# Fitting a minibinder to an MSS4-like protein

A tyrosine juts from a helix of the target, offering a binder both an aromatic ring and a hydroxyl group. The target is a guanine nucleotide exchange factor MSS4-like protein from Parasitengona, and a 93-residue minibinder meets it with helices 1 and 4 and an N-terminal loop. All structures and binding effects here are computed, and none has been tested experimentally.

Target sequence: MSTNKSEFCDNEGMNTCEVICKRCSCLILREKQAVFADKQIDVPLTEVTGDSQSETLNEQWCVENMYQFENMGFSNTVNDCKFLVCAECEYGPLGVHFIKLNKSYLCWQRVINKCN

Starting binder: NKLESSLRKNKLLKELRDAMKSAIEKSKKGEKIDEEEFDRAAEEAISMVKDEEIKRELEKVIKLFEELIKKGGYYEEAKKLIEAVFYLMLSDQ

Structure prediction before any mutation:
């Protein structure tokens, strides 16, 4: 299923829909809180398969201020990064927080863009 | 697996973020915040930080945040202070 950028982004690349957790449906971002980023990020798989494999994801919501998150948790630090997790149910990894950049990238494939 | 997190730590981070965000919204409406509750949320969150210099910086930034909230009208500056608080907290751990 292809995802169309114009469906989820305004002309400035900001999210036009809410973002919610796939597992528990809690609100992660309100509208107009994140900016689209076409950025390659390696993120561990969410499924328990018995190994430590990652996949490369390319479509992200970039968030620069924690003020903008409604529900976000963070893992312990791994290689100068923290993984994003749902603060309500700990489902994740949902994306990556780069400590030195002070930026969070929330992966489109790991959340639901909930449009009205 | 590689994903380790703490429900308690993430709960305290969320509570501090919510308290700071609520303080901004109340200030915009001309409402007073509950300073004792805000201070308690800040103290609990700061207690998770191990680096003493980061603790001192957090205390200063949070105090400045409260001062701006009490004055009113400095909402963009207050939001930048939220960013600074969480930059510091996430850098420690």
């Amino acid at each position: 299923m292809s995802t169309n950028k114009s469906e989820f982004c305004d002309n400035e690349g900001m999210n036009t829909c809410e973002v919610i957790c796939k597992r528990c449906s809690c609100l992660i971002l309100r509208e107009k809180q994140a900016v689209f980023a076409d950025k390659q990020i390696d993120v561990p798989l969410t499924e328990v398969t018995g190994d430590s494999q990652s996949e490369t994801l390319n479509e992200q919501w970039c968030v620069e201020n924690m003020y903008q998150f409604e529900n976000m948790g963070f893992s312990n630090t791994v290689n100068d990064c923290k993984f994003l997790v749902c603060a309500e149910c700990e489902y994740g990894p949902l994306g990556v927080h780069f400590i030195k950049l002070n930026k969070s990238y929330l992966c489109w494939q790991r959340v639901i863009n909930k449009c009205n | 697996n590689k994903l380790e997190s703490s429900l308690r730590k993430n709960k305290l981070l969320k509570e501090l973020r919510d308290a700071m965000k609520s303080a901004i919204e109340k200030s915009k409406k001309g409402e007073k915040i509950d300073e004792e509750e805000f201070d308690r949320a800040a103290e609990e969150a700061i207690s998770m930080v191990k680096d003493e210099e980061i603790k001192r910086e957090l205390e200063k930034v949070i105090k400045l945040f409260e001062e701006l909230i009490k004055k009113g009208g400095y909402y963009e500056e207050a939001k930048k202070l939220i960013e600074a608080v969480f930059y510091l907290m996430l850098s420690d751990q």

Each round makes substitutions in the template, meaning the best binder so far.

## Round 1: Y87I and L90K

On binder helix 4, Tyr87 rests against target Asn102, and Leu90 against target Phe74, Lys82 and His97. Would you regret ordering Y87I with L90K?

Probably, as predicted binding gets far worse. No reliable complex emerges. Putting a charge beside target Lys82 may hurt, but the two effects cannot be separated.

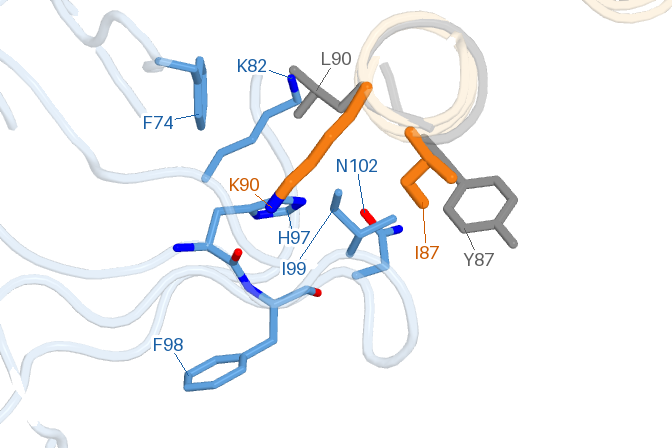
Y87I and L90K laid onto the earlier pose near target Phe74, Lys82, His97 and Asn102, with old side chains gray, new ones orange and target residues blue. In every panel, a dashed line is a polar contact in that particular model; the description keeps to bonds found in a majority of the models.

## Round 2: K79I

Binder Lys79, on helix 4, leans on target Tyr67 while its backbone hydrogen-bonds to target Asn65. How does K79I alter the interaction?

The modeled interaction is enhanced, and K79I joins the template. Ile79 keeps the same contacts, so the gain may come from a branched, uncharged side chain better suiting the aromatic ring.

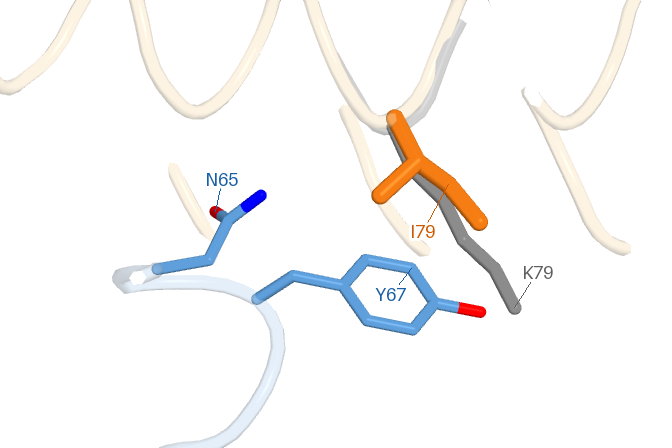
K79I beside target Asn65 and Tyr67.

## Round 3: R17K

Arg17, on binder helix 1, touches target Met66 and Glu70 and hydrogen-bonds to the target backbone at Phe69 and Glu70. Will the target be bound less tightly after R17K?

Yes, less tightly, by prediction. Lys17 keeps the Phe69 bond but trades Met66 and Glu70 for target Tyr67. In this template, the shorter side chain seems to settle less favorably.

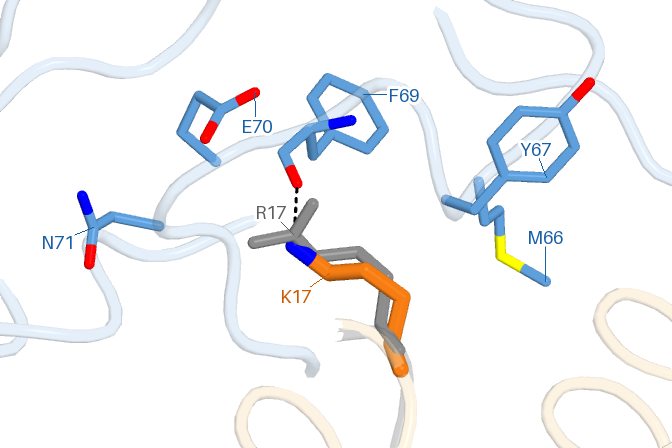
R17K among target Met66, Tyr67, Phe69 and Glu70.

## Round 4: F86W

Phe86, on binder helix 4, lies against target Met66. Is F86W a substitution you would regret?

Very likely, since computed binding falls sharply. Trp86 reaches target Phe74 as well as Met66, but binder Arg17 loses Met66 and binder Leu90 loses target His97. The larger ring may crowd its neighbors.

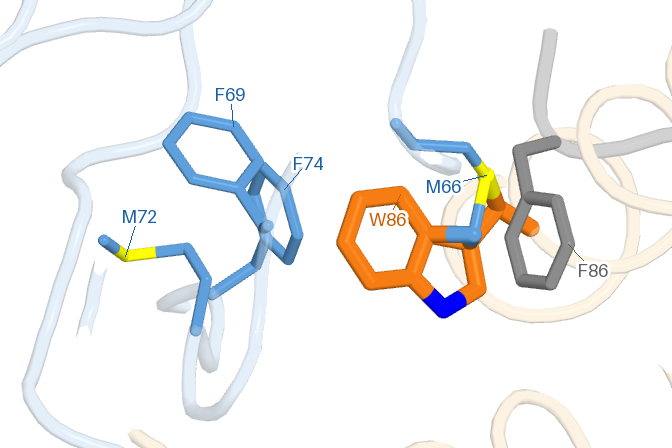
F86W with target Met66, Phe69, Met72 and Phe74.

## Round 5: R17I and E83K

Binder Arg17 bonds to the target's Phe69 and Glu70 backbone, while Glu83, on binder helix 4, touches target Asn65. What do R17I and E83K do to the interaction?

It is predicted to be greatly diminished. Lys83 bonds to Asn65 and reaches target Tyr67, but Ile17 finds no lasting partner. Losing the backbone bonds is a plausible cause, though the charge reversal could contribute.

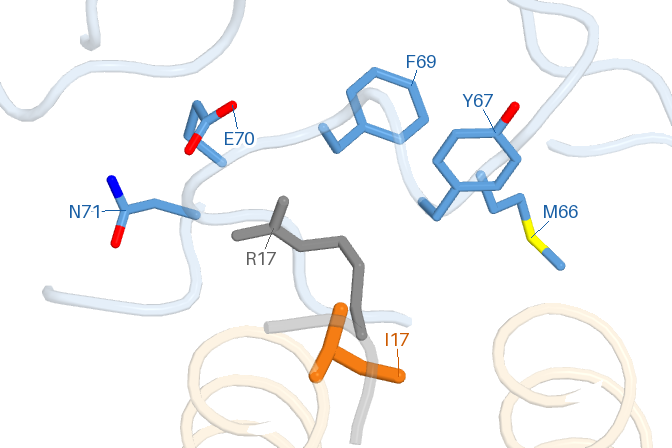
R17I near target Met66, Phe69 and Glu70.

## Round 6: E83D and L90S

Binder Glu83 meets target Asn65, and binder Leu90 sits among target Phe74, Lys82 and His97. Will E83D with L90S loosen the hold?

Yes, considerably, in the model. Asp83 bonds to the backbone of target Met66, and Ser90 bonds to Lys82 but leaves His97. The new hydrogen bonds apparently cannot replace lost packing, although neither substitution is tested alone.

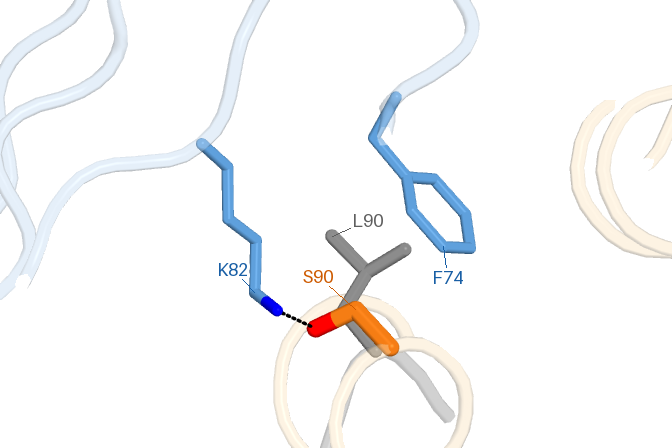
L90S by target Phe74 and Lys82, with the old binder laid onto the new pose.

## Round 7: S5Y and N10Y

Ser5, in the binder's loop, hydrogen-bonds to target Glu90. Asn10, on binder helix 1, touches target Gly73 and bonds to the backbone of target Phe74. Would ordering S5Y with N10Y bring regret?

Probably, because expected binding is much worse. The binder has no dependable placement. Either bulky ring might disrupt a close polar contact.

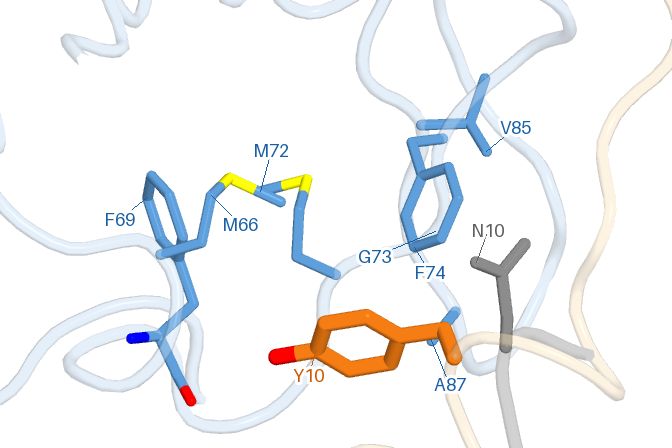
N10Y near target Met72, Gly73 and Phe74.

## Round 8: R17W

Binder Arg17 combines packing against target Met66 and Glu70 with bonds to the target backbone. How does R17W change the interaction?

The computed interaction is much weaker. Trp17 spreads over target Met66, Tyr67, Phe69 and Phe74 without those bonds. The binder shifts, and its loop loses contacts with target Asn76 and Pro93, suggesting that bulk here disturbs the fit elsewhere.

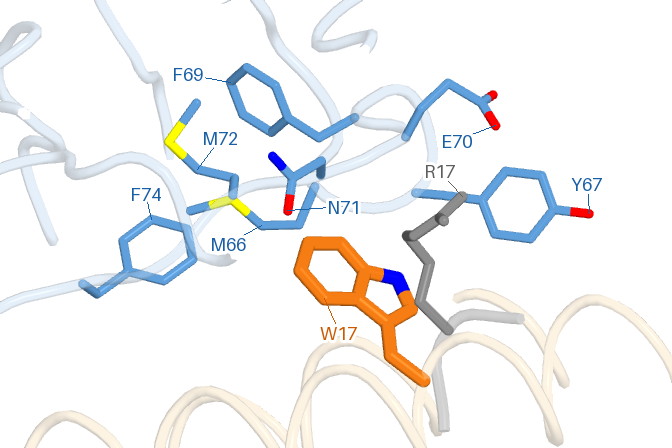
R17W among target Met66, Tyr67, Phe69 and Phe74.

## Round 9: N10H and F86W

Binder Asn10 lies along target Gly73 and Phe74, and binder Phe86 touches target Met66. Is the target held less tightly after N10H with F86W?

Yes, far less tightly by prediction, with no trustworthy arrangement to inspect. F86W already fares badly alone, so the histidine's share is unclear.

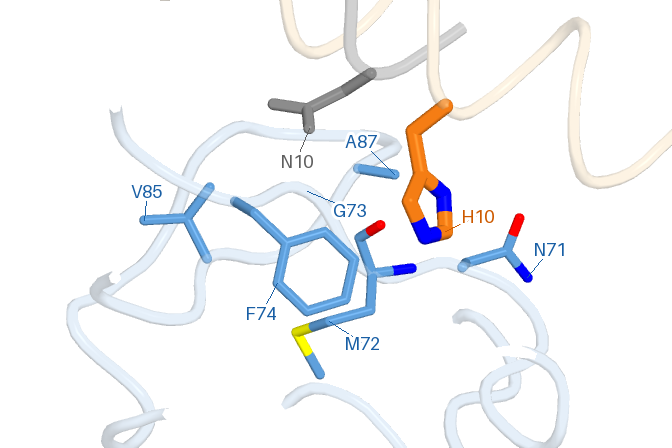
N10H beside target Met72, Gly73 and Phe74.

## Round 10: E4Q and L90Y

Glu4, in the binder's loop, pairs backbone to backbone with target Asn76, while binder Leu90 meets target Phe74, Lys82 and His97. Would you be sorry to order E4Q with L90Y?

Most likely, as modeled binding drops steeply. Gln4 preserves the backbone bond, whereas Tyr90 loses His97. That hints at an ill-fitting ring without clearing E4Q.

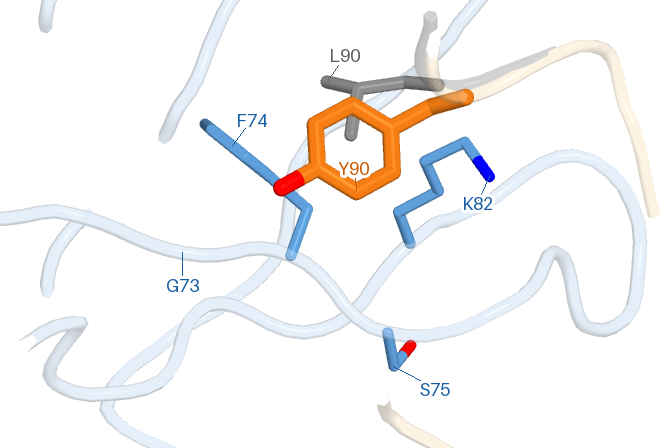
L90Y near target Phe74 and Lys82, with the old binder laid onto the new pose.

## Round 11: I24V

Ile24, on binder helix 1, presses against target Tyr67. What effect does I24V have on the interaction?

The predicted interaction is diminished. Val24 makes no consistent target contact, probably because, one carbon smaller, it falls short of the ring.

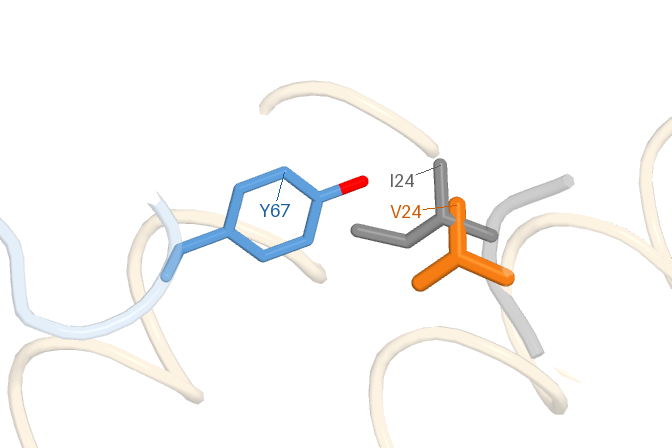
I24V next to target Tyr67.

## Round 12: K21E

Lys21, on binder helix 1, lies along target Tyr67, bonds to its backbone and forms a salt bridge with target Glu70. Will binding be looser after K21E?

Yes, it is expected to be far looser, and no convincing complex forms. Glutamate cannot donate that hydrogen bond and probably repels Glu70.

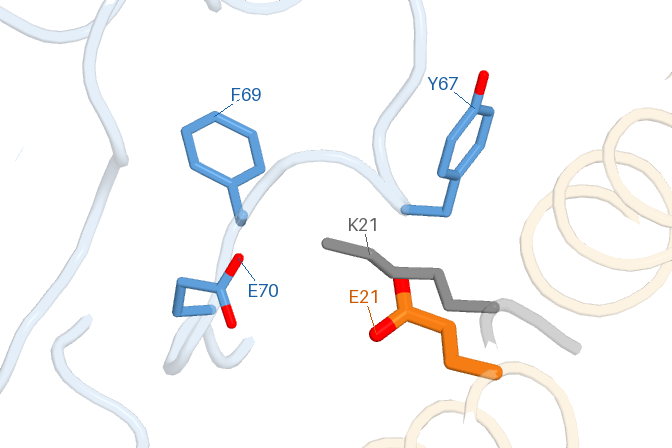
K21E with target Tyr67, Phe69 and Glu70.

## Round 13: L90F

Binder Leu90 nestles against target Phe74, Lys82 and His97. Is L90F an order you would regret?

Probably, since predicted binding gets much worse. Phe90 only grazes Phe74 and Lys82 and misses His97. Both side chains are hydrophobic, so shape seems to matter here.

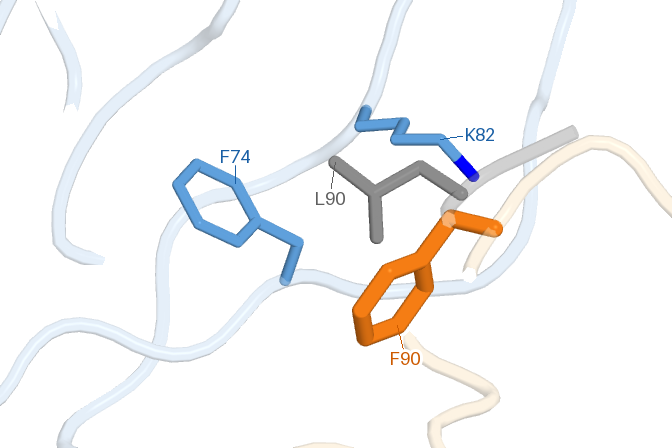
L90F by target Phe74 and Lys82, with the old binder laid onto the new pose.

## Round 14: R17K and Y87H

Binder Arg17 contacts target Met66, Phe69 and Glu70, and binder Tyr87 touches target Asn102. How do R17K and Y87H together alter the interaction?

The computed interaction is enhanced, and both enter the template. Lys17 now keeps Met66 and the backbone bonds to Phe69 and Glu70, while His87 stays against Asn102.

Only Y87H separates this design from that of round 3, so histidine helps when Lys17 is present. Its unchanged partner does not explain why, and its effect alongside Arg17 is unknown.

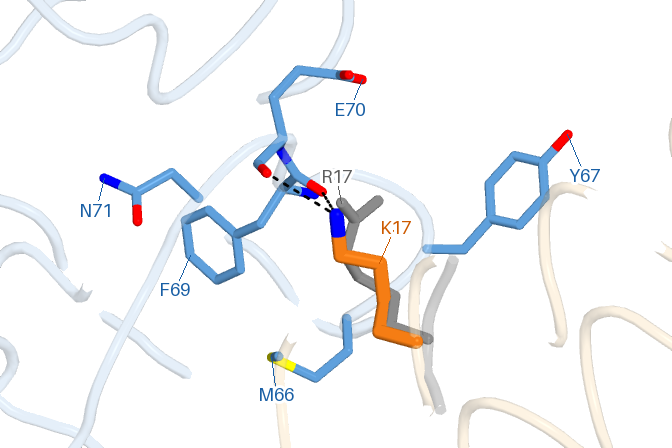
R17K beside target Met66, Tyr67, Phe69 and Glu70.

## Round 15: K14I

Lys14, on binder helix 1, just brushes target Glu70. Will the target be bound less tightly after K14I?

No, about equally tightly in the model, and the template keeps Lys14. Ile14 meets target Asn71, but binder Lys21 loses its salt bridge to Glu70, among other rearrangements. Gains and losses may cancel.

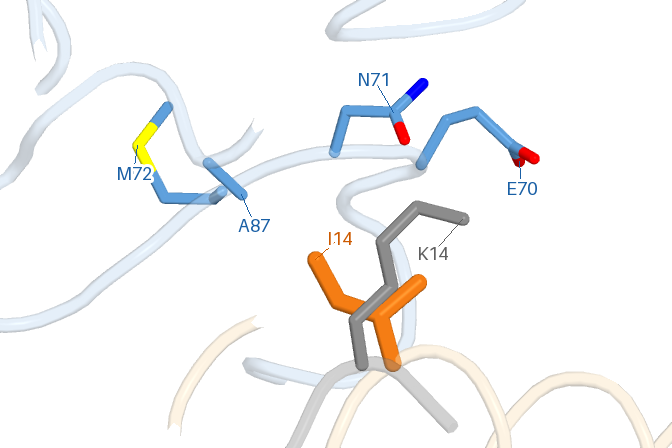
K14I near target Glu70 and Asn71.

## Round 16: L90F

With Lys17 and His87 in the template, binder Leu90 still touches target Phe74, Lys82 and His97. Would you regret L90F in this setting?

Probably, as expected binding gets worse. Phe90 now sits against Phe74 and Lys82, and its backbone bonds to Lys82. It still misses His97, however, and binder His87 leaves target Asn102, again suggesting that leucine fits better.

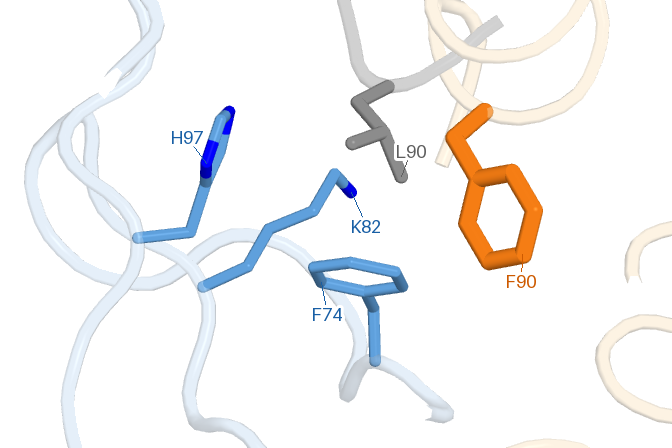
L90F with target Phe74, Lys82 and His97.

## What the target wants

The best design carries K79I, R17K and Y87H. It has a confidently modeled interface and is predicted to bind far better than the starting binder.

Final binder: NKLESSLRKNKLLKELKDAMKSAIEKSKKGEKIDEEEFDRAAEEAISMVKDEEIKRELEKVIKLFEELIKKGGYYEEAIKLIEAVFHLMLSDQ

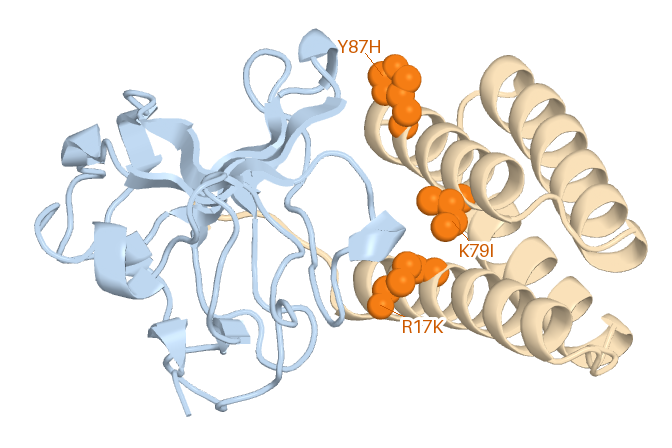
The final complex, with the target pale blue, the binder pale orange and the side chains from R17K, K79I and Y87H as orange spheres.

The predictions favor surrounding target Tyr67 with aliphatic side chains, here binder Ile24, Ile79 and Ile82, with binder Glu25 adding a hydrogen bond. The adjoining target loop at Phe69 and Glu70 prefers long, positive hydrogen-bond donors at binder positions 17 and 21. Lysine at 17 is favored only in the company of binder His87.

On helix 4, the models prefer binder Phe86 against target Met66, and binder Leu90 against target Phe74, Lys82 and His97. Nearer the N-terminus, binder Leu3 covers target Phe83, Val85, Gly92 and Pro93, while binder Glu4, Ser5 and Asn10 supply hydrogen bonds, although none of these is probed alone.

The predictions argue against a negative charge at binder position 21, a shorter side chain at 24, tryptophan at 17 or 86, and an aromatic ring at 90.